The target is a GNAT family N-acetyltransferase, one of a large family of enzymes that transfer an acetyl group from acetyl-CoA. The binder is a minibinder of 64 residues. Structures and outcomes alike are computed: each outcome is a predicted change in binding, and nothing here has been measured.

Target sequence: MSDSEYPQMKTLETRNCILRPASLDDVEDFFDCYKNKIVVKHLPFSEHKSLEDTRKFIKSFFLNPYKKGKIGHFAIVYKRDNKVIGNMGFNNINPKALEAEIGICINPSYWGHDFATEITKRVIQYGFRELNLNKIIAITYEENQNSTKSLDLLGFKCTGKYIKKIHTGNTVKNVPCYQYELKKQ
Starting design: MINPGLFTSSPQVRIKQHPDRVDISILNENGDVAARYTIENVTDEMRAKVDPIAIALLDAYEAR

In silico complex, binder last:
């Protein structure tokens, strides 16, 4: 039915935000986020140069996984401004191990408001209580101190240092990062 | 921020620092350990160079 186009994608709520499926109607708000070099500094793609770049991103990153029945990322709607300020969700879910990796991106204009912690707590709750995960994994880049502080406050433990090789077009980049894990209580 | 997962799994190298040694593990695309190296009797100078050593080992693994 049309009101359940992607039935695996629910709507989650926090005090300040709504986490809902992304759509192409979100293109301007996602462009406002991903046009910023600081947002993509450690990601394997360049900042978006046009709304068309953002449309392609929405289709490939959000809509394609939804069409395959996957639980992926949500758009983060800030209630006060009725604005998509980023995305949060699962980069992958391992159904045999009951483990999933999470990710979050927040528009730089909305940093410094503890949104990351609030939203991550809600997604952790969803993952453990509704998806019955045993473990949640977050990967941070070495320079991302705010993510490290948020993960520590939420009870994550660092379980390793890794160097990942990321291919972006013809460029190869070796990205130091840390794996953080949270087990179900 | 976290990479959205648009790229496929790729080999990576894990580094564990211990008081007396450094362990470097090459992980394949499935997350399994494909090779393991240990640098024993490690000095502070050697610890500062672990990342380039790990990258060189990962490059060698990929060239196979």
């Amino acid at each position: 039915m049309s009101d359940s186009e992607y039935p695996q994608m629910k709507t989650l709520e926090t005090r300040n935000c709504i986490l809902r499926p992304a759509s192409l109607d979100d293109v301007e708000d996602f462009f406002d986020c991903y046009k910023n070099k600081i947002v993509v500094k450690h990601l394997p793609f360049s900042e978006h140069k046009s709304l068309e770049d953002t449309r392609k991103f929405i289709k490939s990153f959000f809509l394609n996984p939804y069409k395959k029945g996957k639980i992926g990322h949500f758009a983060i709607v800030y209630k006060r401004d009725n604005k998509v300020i980023g995305n949060m969700g699962f980069n992958n879910i391992n159904p045999k191990a009951l483990e999933a990796e999470i990710g979050i991106c927040i528009n730089p204009s909305y940093w410094g408001h503890d949104f990351a912690t609030e939203i991550t707590k809600r997604v952790i709750q969803y993952g453990f209580r509704e998806l019955n995960l045993n473990k949640i994994i977050a990967i941070t880049y070495e320079e991302n101190q705010n993510s490290t502080k948020s993960l520590d406050l939420l009870g994550f433990k660092c379980t390793g240092k890794y160097i990942k090789k990321i291919h972006t077009g013809n460029t190869v980049k070796n990205v130091p990062c840390y794996q953080y894990e949270l087990k179900k209580q | 921020m976290i990479n959205p997962g648009l790229f496929t799994s790729s080999p990576q190298v894990r580094i564990k620092q211990h008081p007396d040694r450094v362990d470097i593990s090459i992980l394949n695309e499935n997350g399994d350990v494909a090779a393991r190296y240990t640098i024993e009797n490690v000095t502070d100078e050697m610890r500062a160079k672990v990342d380039p050593i790990a990258i060189a080992l990962l490059d060698a693994y990929e060239a196979r």

The starting design lies along an exposed strand of the target and extends its sheet. Binder residues Val13 and Ile15 pair backbone to backbone with the target's Ile163 and Lys161. Beside them, the binder's helix sets Ile55 against the target's Ile163 and Asn174, while Asp51, Asp59 and Glu62 form salt bridges with target lysines 161 and 165. The binder's N-terminal loop, residues 1 to 11, reaches toward a greasier region around the target's Phe57, Phe61, Gly103 and Cys105. This design is the first baseline, and each candidate is compared with the baseline of its moment.

## Pro4Arg and Glu62Arg

The first candidate changes the loop and the helix. Pro4 only grazes the target's Phe61 and Asn91; Glu62 lies against the target's Lys165 and forms a salt bridge with it. The predicted effect is negative, and the baseline stays. Arg4 gains a hydrogen bond to the target's Thr120 and contacts with Ile104 and Leu151, but the whole binder shifts and Arg62 hardly meets Lys165. A likely factor is charge, since arginine and lysine repel.

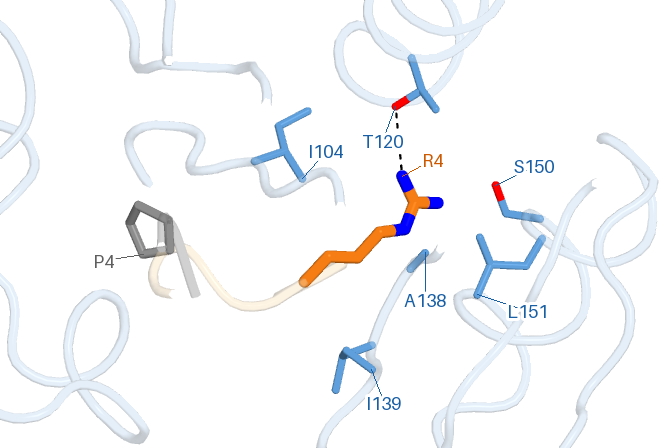
Pro4Arg, with the old side chain in gray, the new one in orange and target residues including Ile104, Thr120 and Leu151 in blue. Each close-up shows one of several predicted models, with close polar atoms joined by dashes; a bond that most other predictions lack is treated as absent in the text.

## Gln12Ser and Ile15Val

Both substitutions fall on the binder's pairing strand. Gln12 touches the target's Tyr162 and Lys164; Ile15 pairs with the backbone of Lys161 and rests its side chain on Lys161 and Ile163. The modelled interaction gets weaker, so the baseline is unchanged. Ser12 keeps only Lys164, and Val15 keeps the backbone pairing but loses the side-chain contacts. Both new residues are smaller, which probably leaves less surface buried.

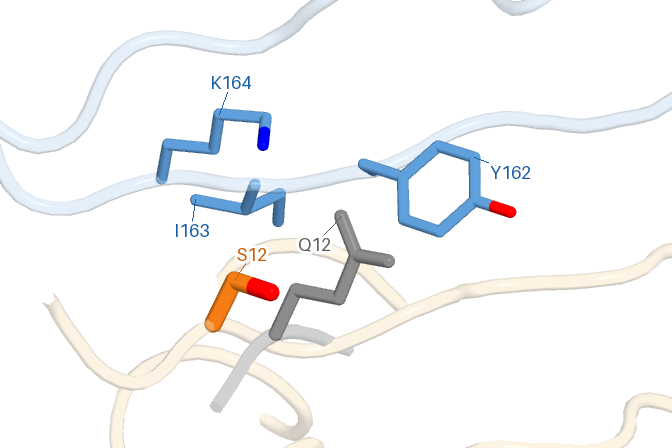
Gln12Ser beside the target's Tyr162, Ile163 and Lys164.

## Ile2Tyr and Pro11Leu

Ile2 touches the target's Gly103, and Pro11 has no steady contact. With both replaced, the predicted effect is positive, and this candidate becomes the baseline. Tyr2 now reaches Ile102, Ile104, Thr120, Ala138, Ser147 and Leu151 on the target and pairs with the backbone of Ile104. Leu11 adds backbone pairing with Lys165. The larger aromatic side chain plausibly covers more of the target, though the two gains cannot be credited separately.

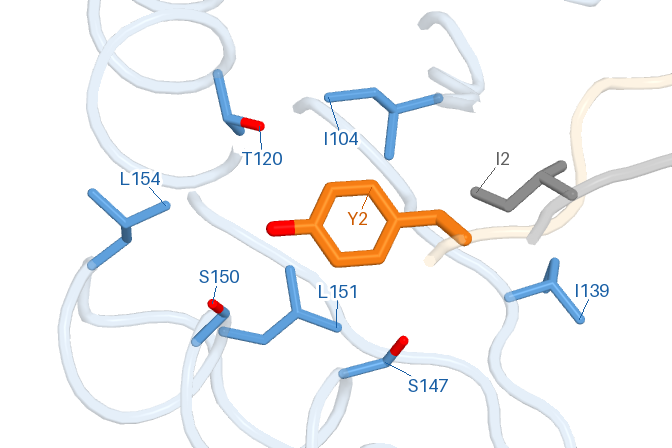
Ile2Tyr among target residues including Ile104, Thr120, Ser147 and Leu151.

## Pro4Asn and Ser9Ala

In the new baseline Pro4 rests on the target's Leu43, while Ser9 makes no steady contact. This candidate is predicted to bind about as well as the baseline, which is kept. Asn4 brushes several target residues, among them Tyr34, Phe61 and Asn91, without settling firmly on any; Ala9 touches nothing steadily. The neutral result may simply reflect how little either position contributes here.

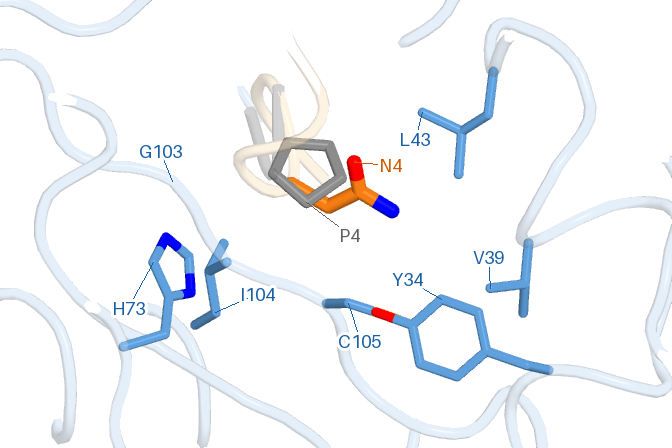
Pro4Asn near target residues including Tyr34, Leu43, His73 and Cys105.

## Met1Glu and Val13Met

Met1 lies on the target's Cys105, and its backbone hydrogen-bonds to Asn144 and Ser147. Val13 pairs with the backbone of Ile163 and covers its side chain. The predicted effect is strongly negative, and the baseline stands. The model no longer places the binder reliably, so the new contacts cannot be read. Swapping a greasy methionine for a charged glutamate may contribute, but Val13Met could matter as much.

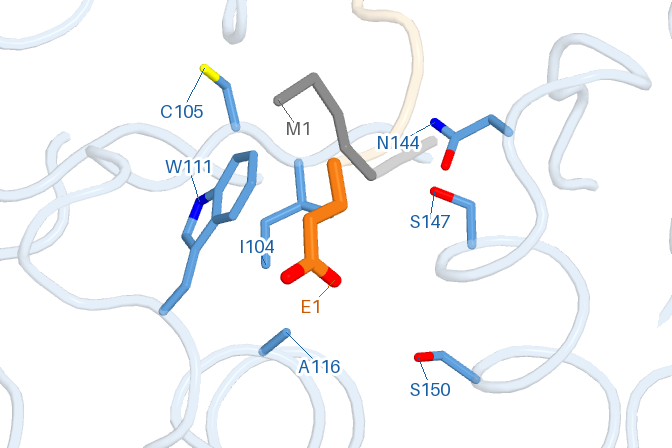
Met1Glu with target residues including Cys105, Trp111, Asn144 and Ser147.

## Ile55Met and Glu62Arg

Both residues sit on the helix: Ile55 against the target's Ile163 and Asn174, Glu62 in its salt bridge with Lys165. The modelled interaction gets much weaker, and the baseline carries on. Again the prediction is too uncertain to show what replaces the old contacts. Putting a positive charge opposite Lys165 is a reasonable suspect, although the share due to Ile55Met is unknown.

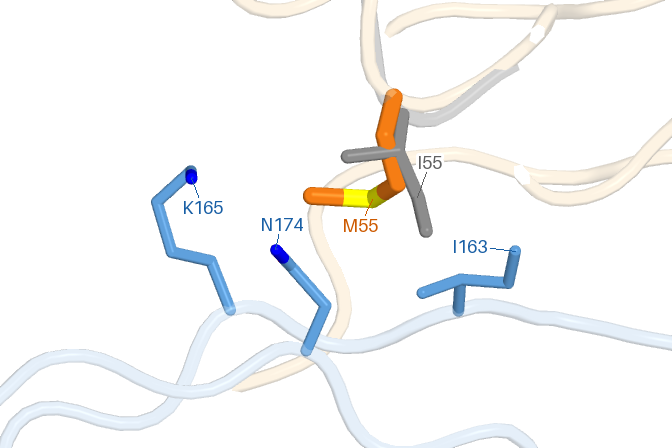
Ile55Met laid onto the earlier design's pose, beside the target's Ile163, Lys165 and Asn174.

## Tyr2Phe and Phe7Leu

Tyr2 has the broad contacts described above, and Phe7 touches the target's Pro44, Lys164 and Ile166. Here the predicted effect is neutral, and the baseline is retained. Phe2 keeps most of its neighbors but loses Ser147 and the backbone pairing with Ile104; Leu7 only skims Pro44. Phe2 remains aromatic, which may be why so much of its contact survives.

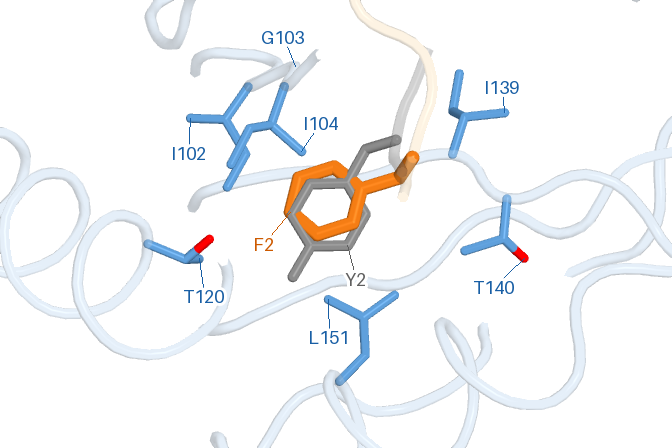
Tyr2Phe among target residues including Ile102, Ile104, Thr120 and Leu151.

## Leu6Tyr and Ile15Ala

Leu6 nestles among the target's Leu43, Phe45, Phe57 and Phe61. Ile15 pairs with the backbone of Lys161 and covers Ile163. The candidate is predicted to bind far less well, so the baseline remains. No trustworthy placement emerges from which to read new contacts. One possible cause is size, as alanine is too small to cover what isoleucine did, but the pair cannot be untangled.

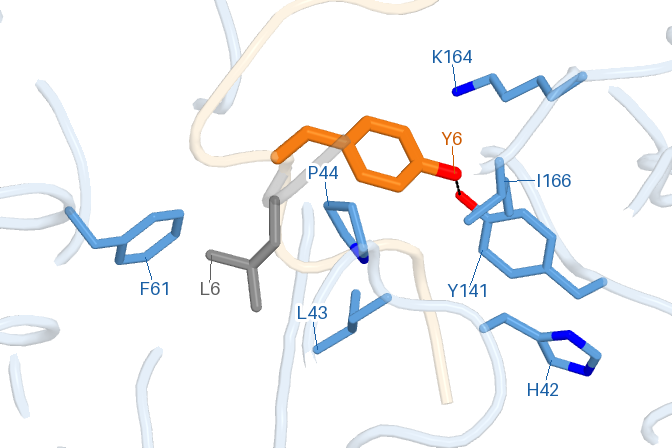
Leu6Tyr near target residues including Leu43, Pro44, Phe61 and Tyr141.

## Arg14Tyr and Glu62Ala

Arg14, on the pairing strand, touches the target's Tyr162; Glu62 holds its salt bridge with Lys165. The predicted effect is negative, and the baseline does not change. Tyr14 actually widens its contact to Gly160, Lys161 and Tyr162, whereas Ala62 touches nothing steadily. Asn3 also loses a hydrogen bond to Glu101. The missing charge opposite Lys165 is the likeliest explanation, though not an isolated one.

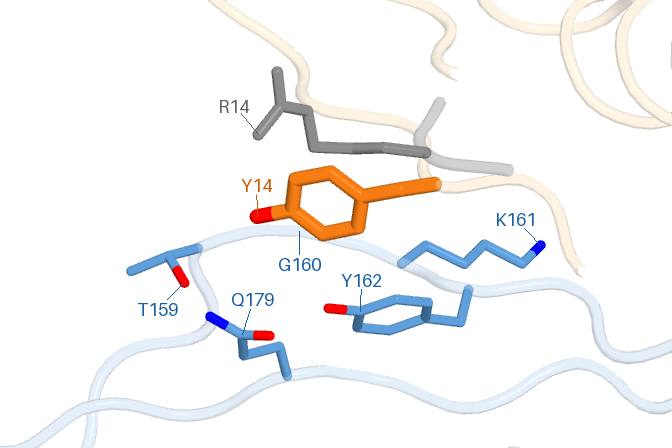
Arg14Tyr beside target residues including Gly160, Lys161 and Tyr162.

## Ala54Pro and Ile55Gly

These neighbors lie on the helix, where Ala54 grazes the target's Ile163 and Ile55 covers Ile163 and Asn174. The modelled interaction weakens greatly, and the baseline holds. The binder's position is no longer predicted with confidence. Proline and glycine both tend to disfavor helices, so the helix itself may suffer.

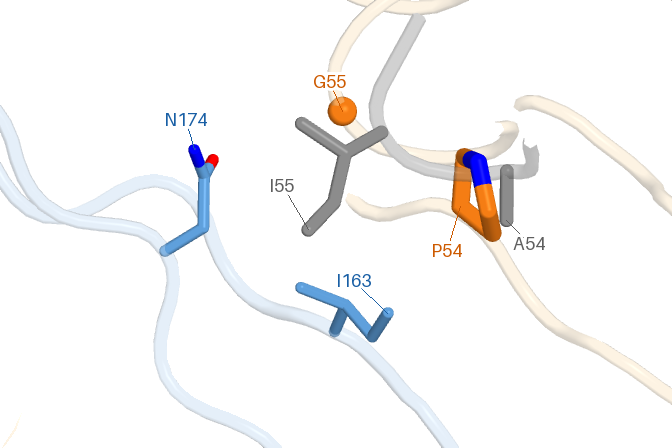
Ile55Gly and Ala54Pro laid onto the earlier design's pose, beside the target's Ile163 and Asn174.

## Asn3Gly and Val13Ile

Asn3 hydrogen-bonds to the target's Asn91 through its backbone and also to Glu101, and it pairs with the backbone of Ile139. Val13 pairs with and covers Ile163. The predicted effect is strongly negative; the baseline stays. Ile13 keeps both of its interactions, but Gly3 keeps only the bond to Asn91. Elsewhere, Leu11 loses its pairing with Lys165. Glycine has no side chain to replace asparagine's, which may be part of the cause.

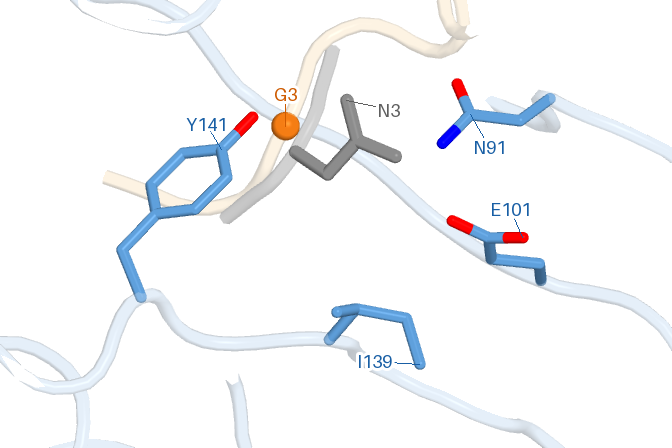
Asn3Gly with the target's Asn91, Glu101, Ile139 and Tyr141.

## Leu11Ile and Ile55Tyr

Leu11 pairs with the backbone of the target's Lys165, and Ile55 rests on Ile163 and Asn174. Binding is predicted to be much weaker, leaving the baseline in place. Without a dependable pose, the contacts explain nothing directly. Tyrosine is considerably bulkier than isoleucine and may not fit the same space.

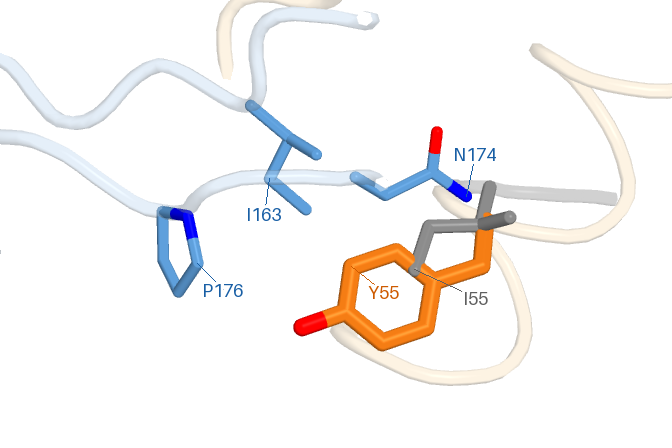
Ile55Tyr beside the target's Ile163, Asn174 and Pro176.

## Asn3Asp and Pro4Leu

Asn3 makes the three interactions just described, and Pro4 touches the target's Leu43. The predicted effect is positive, and the candidate becomes the baseline. Asp3 keeps its backbone bonds to Asn91 and Ile139, adds a hydrogen bond to Tyr141 and forms a salt bridge with Lys164, despite sitting near the like-charged Glu101. Leu4 extends over Leu43, Phe61, Gly103 and Ile104. A greasy side chain suits those neighbors, but the credit is shared.

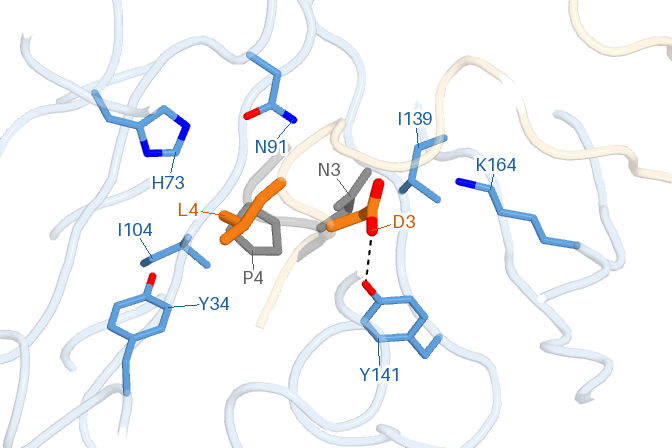
Asn3Asp and Pro4Leu among target residues including Asn91, Ile104, Tyr141 and Lys164.

## Phe7Asn and Ser10Val

Phe7 touches the target's His42, Leu43, Pro44 and Ile166, while Ser10 merely grazes Lys165. The modelled interaction gets stronger, and these substitutions too are carried forward. Asn7 gives up much of the greasy contact but keeps Ile166, and its side chain hydrogen-bonds to the backbone of His42. Val10 now lies against Lys164. The polar side chain of Asn7 may suit this edge of the site, though Val10 could equally account for the gain.

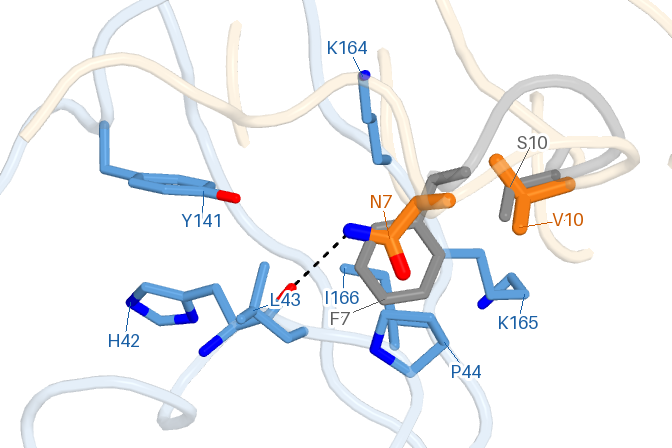
Phe7Asn and Ser10Val near target residues including His42, Pro44, Lys164 and Ile166.

## Leu4His and Gly5Ser

Leu4 now covers the target's Leu43, Phe61, Gly103, Ile104 and Cys105; Gly5 grazes Asn91 and Glu101. The predicted effect is strongly negative, and the baseline is kept. His4 gains a hydrogen bond to Tyr34 and loses only Ile104, while Ser5 brushes Leu43 and Pro44. Asn7 loses its contacts with His42 and Ile166. Histidine's polarity may fit poorly among greasy neighbors, but the contacts only partly explain so large a drop.

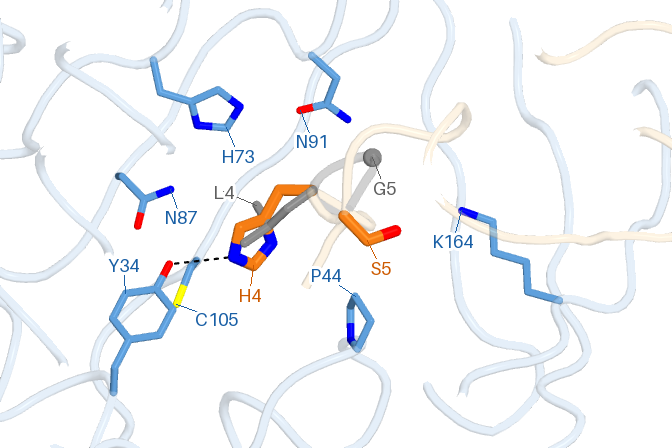
Leu4His and Gly5Ser with target residues including Tyr34, Pro44, Asn91 and Cys105.

## Leu11Asp and Val13Leu

Leu11 pairs with the backbone of the target's Lys165, and Val13 both pairs with and covers Ile163. The candidate is predicted to be far weaker, so the baseline stands. Leu13 preserves Val13's interactions. Asp11 only skims Lys165, without the backbone pairing, and Asn7 again loses His42 and Ile166. Opposite charge near Lys165 evidently does not make up for what is lost, perhaps chiefly the pairing.

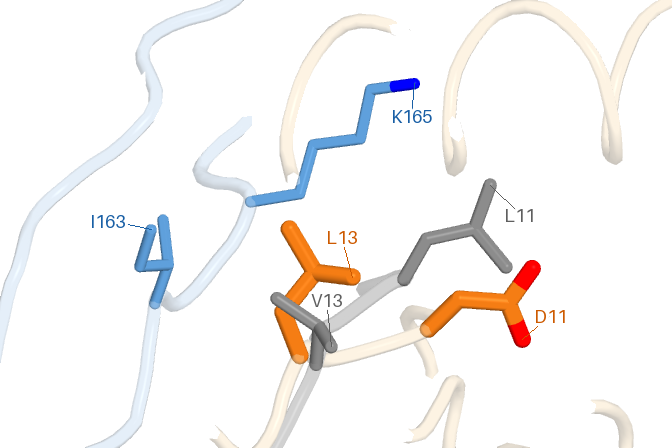
Val13Leu and Leu11Asp beside the target's Ile163 and Lys165.

## The final design

The best design overall is the baseline that carries Ile2Tyr, Asn3Asp, Pro4Leu, Phe7Asn, Ser10Val and Pro11Leu. Its predicted binding is far better than that of the starting design, and its modelled interface is confident.

Final design: MYDLGLNTSVLQVRIKQHPDRVDISILNENGDVAARYTIENVTDEMRAKVDPIAIALLDAYEAR

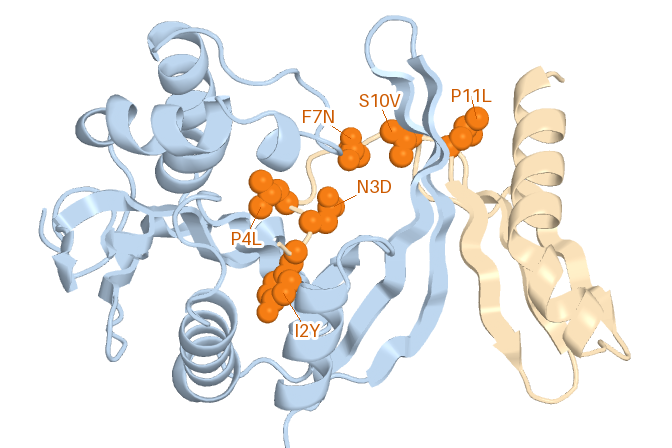
The whole final complex, with the target in pale blue, the binder in pale orange and the side chains that differ from the start as orange spheres.

## What this target wants from a binder

The predictions favor a binder that fills the greasy region with its N-terminal loop, pairs along the target's exposed strand and meets the lysines with acid.

In the loop, position 2 favors a large aromatic side chain: tyrosine arrives with a gain, and phenylalanine is about as good. Position 4 favors leucine; arginine, asparagine and histidine bring no gain in their pairings. Position 3 favors aspartate, which can reach Tyr141, while glycine appears in a much weaker pair. Asparagine at 7 and valine at 10 are favored together, not proven separately.

Along the strand, positions 11, 13 and 15 supply backbone pairing. Leucine, valine and isoleucine remain the favored side chains there, and trimming position 15 accompanies losses both times.

On the helix, isoleucine at 55 is best left alone: methionine, glycine and tyrosine all appear in much weaker candidates. Glutamate at 62 suits Lys165, and every candidate that removes it is weaker. Things to avoid are positive charge facing that lysine, helix-disrupting residues at 54 and 55, and polar replacements for leucine at 4. Because every candidate carries two substitutions, these remain predicted tendencies rather than isolated effects.